User: The target is a co-chaperone DjlA N-terminal domain-containing protein from Alphaproteobacteria.

Target sequence: MPDRTTLSPEDALVAIMVAVSVSDEAIQTSELVKIHGLVNNLPVFADYDADHLKTMATLVFDLFEEEDGLDALFGLVEQALPDRLYETAYALACDVAAADGRLDQIELRFLMELRYALDIDRLAAAAIERGARARHMTL

Starting nanobody, numbered sequentially: DVQLVESGGGLVQPGGSLRLSCAASESIFRLGAMAWYRQGPGEQRELVAVITSRGTAAYADSVKGRFTISRDNAKNMVYLLMSNLRPEDTAVYYCNRVPPGPWGQGTQVTVSS

Modelled complex:
């Protein structure tokens, strides 16, 4: 009986990244590989179990099929994520949104809702967004 | 019509088990994800476990491996099986939707030797 899914701060960050990636459809294997790449490159995920990533993706998809799914996701994130990591969550969401090379209205709406849900200072959010854009520029 | 009725609490020795039940109105249950929360003396209410309408569950670190959330969608019921209970699990336990709406009365769990 699987009872090993834990909603840790790392899981909350992964949930946010999944939510940005799949805001309008079921997650694809290529999307999971992209998220794995981000998880593997950041110090906050140094001890993160990759099996949790698949479980968190399933959780996010289940929530998005529900009537109040976005609010439920943000409620869970707020419970799991300490305040000091709220800007980290926003930065990861911005990086995922910017990395696709396409930024649609659904992703923009998700980022705005996330900023409000986490009560991220407007100047901090703007700086984070600019940093993400800068990292994803092409020549 | 927000109705949440928690039951199944009680006094139990450390290492013991309890099964909490939550009867939720159809209007709450229809919204999807359900959760158990708890509030110890002088503490903030904290999330213990969540379960989606499709049955995907996640747990707070403090209860990992000891608690199991489940649901019966036909009966609008949510359950929390608590095992290997510790004194720090002493709290009033509440069920709710996620994010929470108005709270029920909760059910007291006391773990004491």
């Amino acid at each position: 009986m699987p009872d090993r899914t834990t909603l840790s701060p790392e899981d909350a960050l992964v949930a946010i990244m999944v939510a940005v990636s799949v805001s309008d459809e079921a997650i694809q294997t290529s999307e999971l590989v992209k998220i794995h790449g981000l998880v593997n490159n950041l110090p906050v995920f140094a001890d993160y179990d990759a099996d949790h990533l698949k479980t968190m993706a399933t959780l996010v998809f289940d929530l998005f099929e529900e009537e109040d799914g976005l609010d439920a996701l943000f409620g869970l994130v707020e419970q799991a994520l300490p305040d000091r990591l709220y800007e980290t969550a926003y930065a990861l969401a911005c990086d995922v949104a910017a990395a696709d090379g396409r930024l649609d209205q659904i992703e923009l709406r998700f980022l705005m809702e996330l900023r409000y849900a986490l009560d991220i200072d407007r100047l901090a959010a703007a700086a984070i967004e600019r940093g993400a854009r800068a990292r994803h520029m092409t020549l | 019509d927000v109705q949440l009725v928690e039951s199944g609490g009680g006094l139990v020795q450390p290492g013991g088990s309890l099964r909490l039940s939550c009867a939720a109105s159809e209007s709450i249950f229809r919204l999807g994800a359900m959760a158990w929360y708890r509030q110890g003396p002088g503490e903030q209410r904290e999330l213990v476990a969540v379960i989606t309408s499709r049955g995907t569950a996640a747990y707070a670190d403090s209860v990992k491996g000891r608690f199991t959330i489940s649901r019966d969608n036909a009966k609008n019921m949510v359950y929390l099986l608590m095992s290997n209970l510790r004194p720090e699990d002493t709290a009033v336990y509440y069920c709710n939707r996620v994010p929470p709406g108005p709270w029920g009365q909760g059910t007291q769990v006391t773990v004491s030797s």

Reply: All structures and binding effects here are computational predictions, with no experimental measurements behind them.

User: What does T56F do in the first trial?

Reply: It underperforms the starting design in silico. Thr56, in the binder's CDR2, rests against the target's Leu59 and hydrogen-bonds to its Asp62. Phenylalanine is bulkier and cannot donate that bond, which may be why no reliable pose emerges.

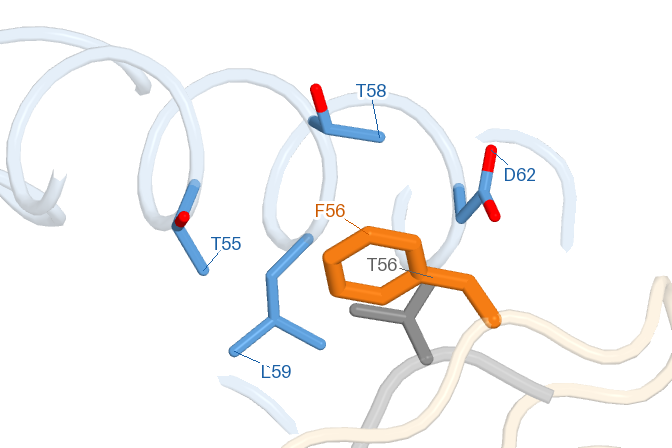
T56F near target Thr55, Thr58, Leu59 and Asp62, with the old side chain gray, the new one orange and target residues blue. Throughout, dashed lines are the polar contacts of just the one model drawn; some don't hold up in repeat predictions, and the text doesn't count them.

User: How about S53H with T56Y?

Reply: The pair also underperforms, so the start remains the template. Binder Ser53 normally hydrogen-bonds to target Glu66 through both backbone and side chain, but this variant cannot be placed confidently. A ring at 56 is again suspect, though His53 may contribute.

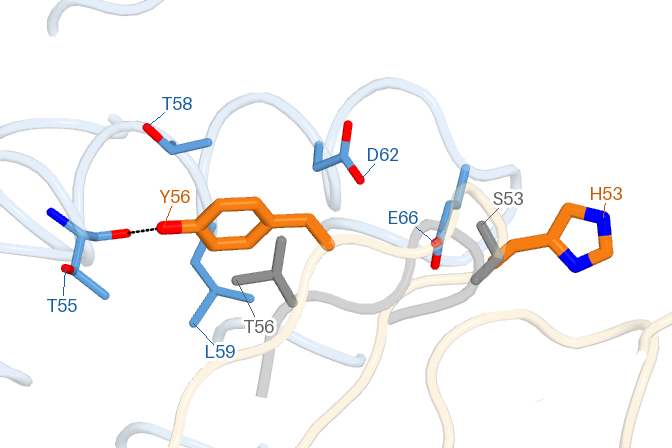
S53H and T56Y near target Thr55, Thr58, Leu59, Asp62 and Glu66.

User: And P100G, in CDR3?

Reply: This change outperforms the start in silico and gives a new template. Neither proline nor glycine here touches the target consistently, and neighbouring Pro99 loses its contact with target Ala72. The contacts don't explain the gain.

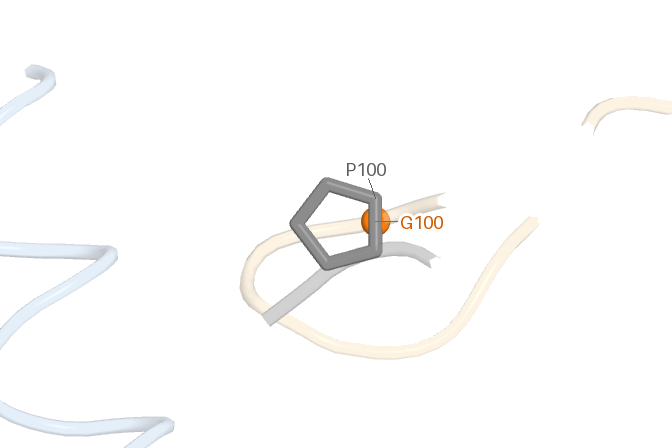
P100G, with no target residue close enough to draw.

User: What happens with L31R?

Reply: It outperforms the template and is carried forward. Leu31, in CDR1, only grazes the target's acidic loop of Glu66, Glu67 and Asp68. Arginine forms a salt bridge with Asp68, so positive charge seems to suit this patch.

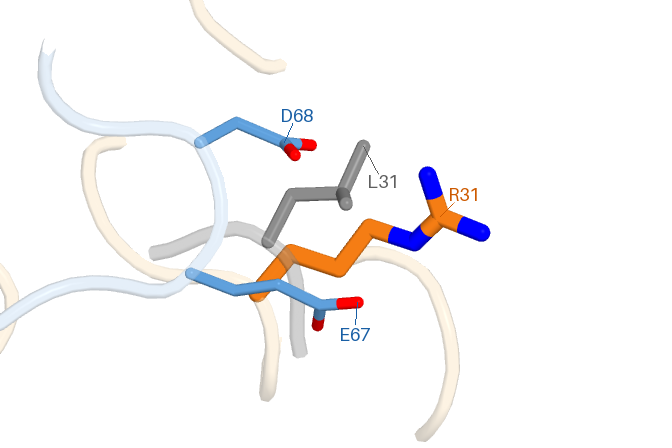
L31R near target Glu67 and Asp68.

User: What about V98A?

Reply: It underperforms by a wide margin in silico and is dropped. Val98, in CDR3, nestles against Ala72 and Leu76 on a target helix. With alanine the pose becomes uncertain, suggesting that valine's two methyl groups provide important hydrophobic contact.

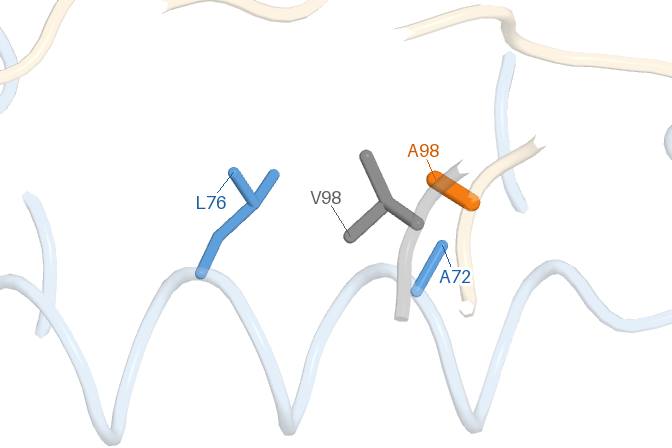
V98A near target Ala72 and Leu76.

User: How does S53N fare?

Reply: It performs about level with the template, which stays. Asparagine keeps the backbone hydrogen bond to target Glu66 and replaces serine's side-chain bond with packing. Binder Arg31 also loses its salt bridge, at no evident net cost.

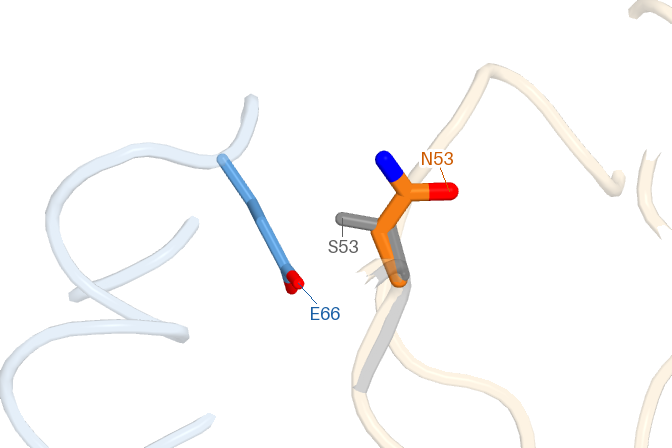
S53N beside target Glu66.

User: And A58V?

Reply: The predictions show essentially no difference, so it isn't adopted. Ala58, in CDR2, just brushes the target's Thr5 and Leu7, while valine reaches its Leu7 and Leu59. The hydrophobic match looks reasonable but brings no clear benefit alone.

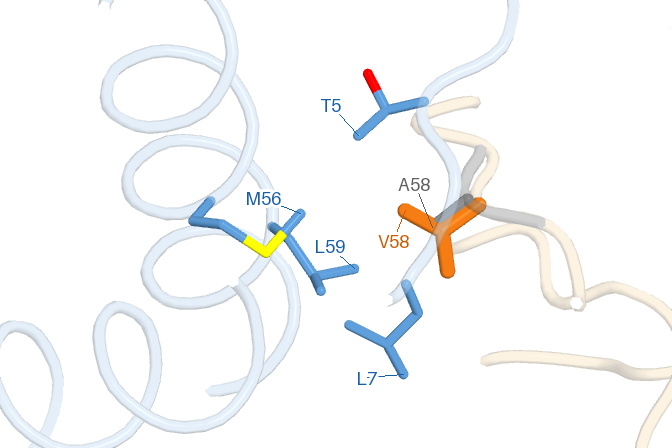
A58V near target Thr5, Leu7, Met56 and Leu59.

User: What if S53Y is combined with R54V?

Reply: The result is roughly a tie, leaving the template unchanged. Tyr53 keeps the backbone bond to target Glu66. Val54 lies against target Asp62, as arginine did, and adds its own backbone bond to Glu66.

CDR1 trades contacts too: Arg30 gains salt bridges to target Glu67 and Asp68, Arg31 swaps its bridge for a backbone bond to Glu67, and Ala33 loses its bond to Glu66. These gains and losses may cancel.

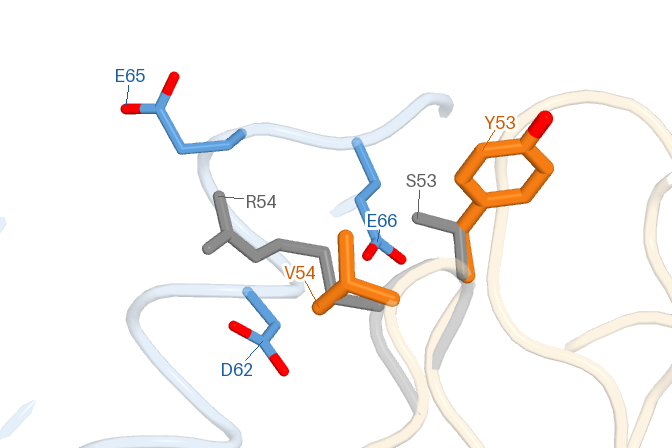
S53Y and R54V near target Asp62, Glu65 and Glu66.

User: What do S53N, A58V and R97N do together?

Reply: They outperform the template in silico, and all three are kept. Asn53 again holds target Glu66 through its backbone, and Val58 presses against target Thr5 and Leu7. In CDR3, Asn97 gives up arginine's salt bridge to target Asp68 and makes no lasting contact, while Val98 gains one with target Gly75.

The first two changes were neutral separately, which points to R97N or the combination, but R97N is not tested alone.

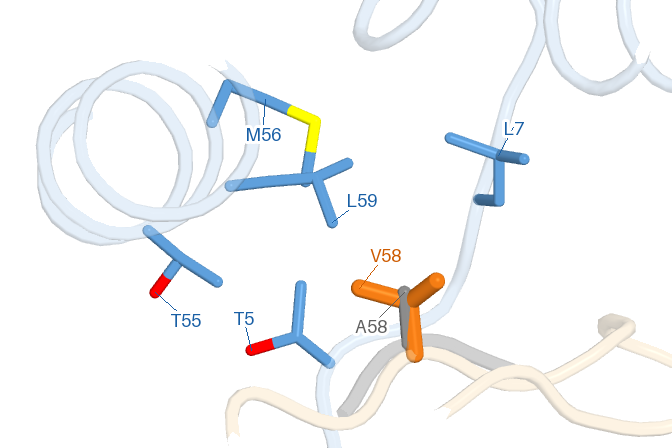
A58V near target Thr5, Leu7, Thr55, Met56 and Leu59.

User: How about G32D, T52S and N53I?

Reply: This set underperforms heavily and is discarded. Where CDR1's Gly32 barely met target Glu66, aspartate puts negative charge near both Glu66 and Asp68, making repulsion a plausible cause. Ser52 and Ile53 preserve the contacts with target Asp62 and Glu66, respectively. However, the pose shifts, and binder Tyr59 loses its backbone bonds to target Thr5 and Leu7. No single change is isolated.

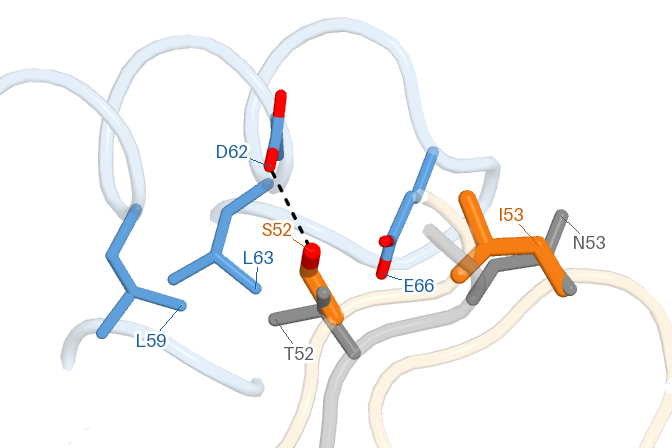
T52S and N53I near target Leu59, Asp62, Leu63 and Glu66.

User: And R31N, A57T and P99I?

Reply: In silico they underperform badly, so the template stands. Asn31 cannot form arginine's salt bridge to target Asp68, and position 57 remains marginal. Ile99 extends proline's contact with target Asp71 to Asp68 and Ala72, but binder Tyr59 loses its bond to target Leu7, and Val98 its contact with Gly75. The losses may outweigh the added packing, though blame cannot be divided.

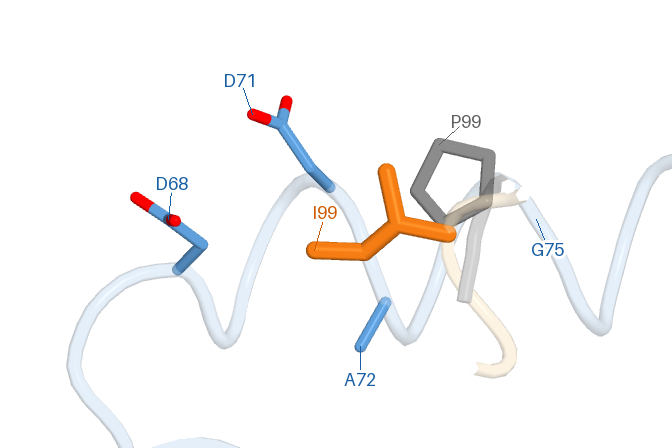
P99I near target Asp68, Asp71, Ala72 and Gly75.

User: What comes of A33Y, T56V and Y59N?

Reply: They underperform by far and are not retained. In the template, Ala33 bonds through its backbone to target Glu66, Thr56 through its hydroxyl to Asp62, and Tyr59 through its backbone to Thr5 and Leu7. The variant has no dependable pose. Crowding at 33 or the missing hydroxyl at 56 could be responsible, and Asn59 cannot be excluded.

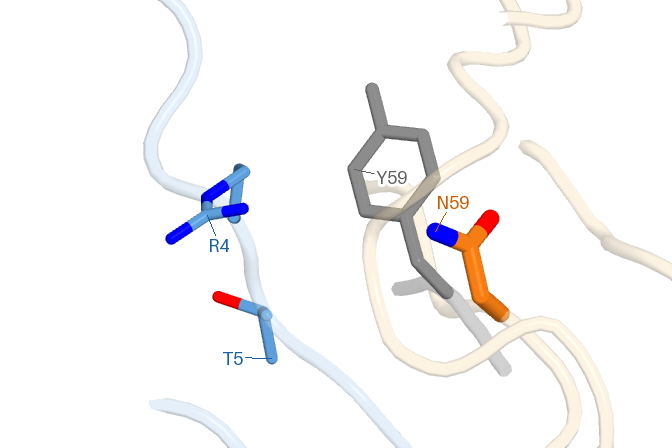
Y59N near target Arg4 and Thr5.

User: What about G32R with V50A?

Reply: This pair outperforms the template in silico and replaces it. Arg32 lies along target Glu67 and takes over the Asp68 salt bridge from Arg31, which now makes a backbone bond to Glu67. In CDR2, Ala50 gives up most of valine's contact with target Leu76. Better pairing with the acidic loop is the likelier explanation, although the changes are not separated.

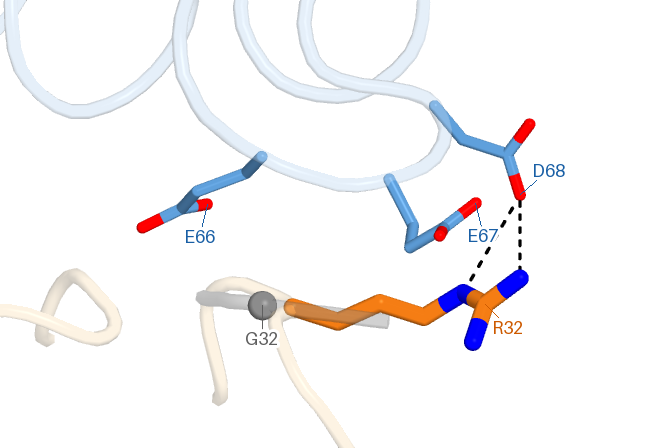
G32R near target Glu66, Glu67 and Asp68.

User: How does Y59G do?

Reply: It roughly matches the template, which keeps its tyrosine. Glycine makes the same backbone-to-backbone hydrogen bonds with target Thr5 and Leu7, suggesting that the main chain matters more than the ring.

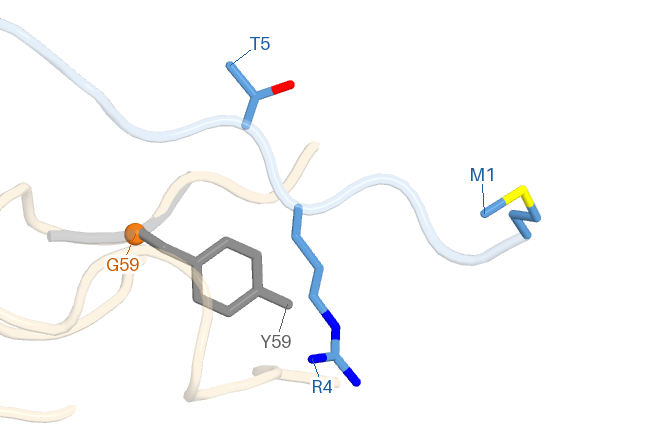
Y59G near target Met1, Arg4 and Thr5.

User: And T56R with V58F?

Reply: The pair underperforms sharply in silico and is dropped. Arg56 forms a salt bridge to target Asp62 but packs against Thr58 instead of Leu59. Phe58 keeps target Leu59 while exchanging Leu7 for Thr5. Binder Thr52 loses its bond to Asp62 and its contact with Leu63, and Arg54 no longer rests on Asp62. The larger side chains may disrupt CDR2's fit more than a salt bridge can repay.

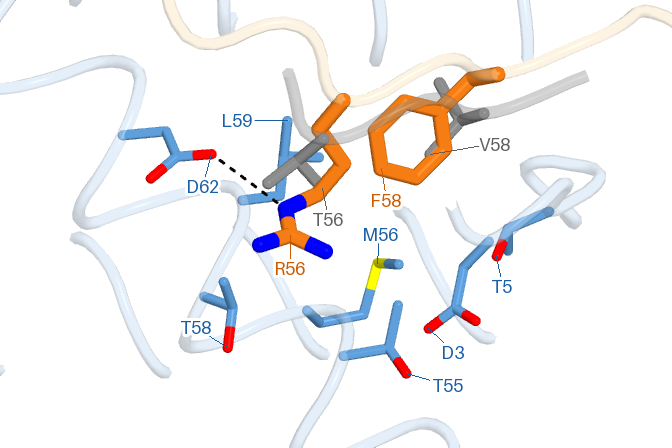
T56R and V58F near target Asp3, Thr5, Thr55, Met56, Thr58, Leu59 and Asp62.

User: Which design is best overall, and what does this target want?

Reply: The best carries L31R, G32R, V50A, S53N, A58V, R97N and P100G. It far outperforms the start in silico, with a confidently predicted interface.

Final sequence: DVQLVESGGGLVQPGGSLRLSCAASESIFRRRAMAWYRQGPGEQRELVAAITNRGTAVYADSVKGRFTISRDNAKNMVYLLMSNLRPEDTAVYYCNNVPGGPWGQGTQVTVSS

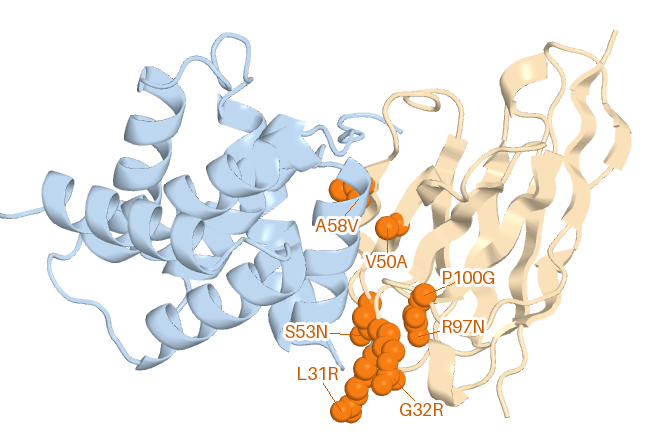
The final complex, with the target pale blue, the binder pale orange and side chains that differ from the start as orange spheres.

The predictions favor arginine at binder positions 31 and 32, facing the target's Glu66, Glu67 and Asp68. They favor small hydroxyl-bearing threonines at 52 and 56 to bond with target Asp62, and valine at 98 against target Ala72, Gly75 and Leu76. A modest hydrophobic residue at 58 fits beside target Leu7 and Leu59.

Binder positions 33, 53 and 59 contribute backbone hydrogen bonds, and the latter two tolerate quite different side chains. Binder Leu47, Arg54 and Pro99 complete the modelled interface at target Gln79, Glu65 and Asp71, respectively.

The predictions argue against shrinking Val98 or replacing Thr56, especially with something bulky. Less certainly, since the evidence comes from combined changes, they disfavor negative charge facing the acidic loop and disturbing the backbone pairing with target Thr5 and Leu7.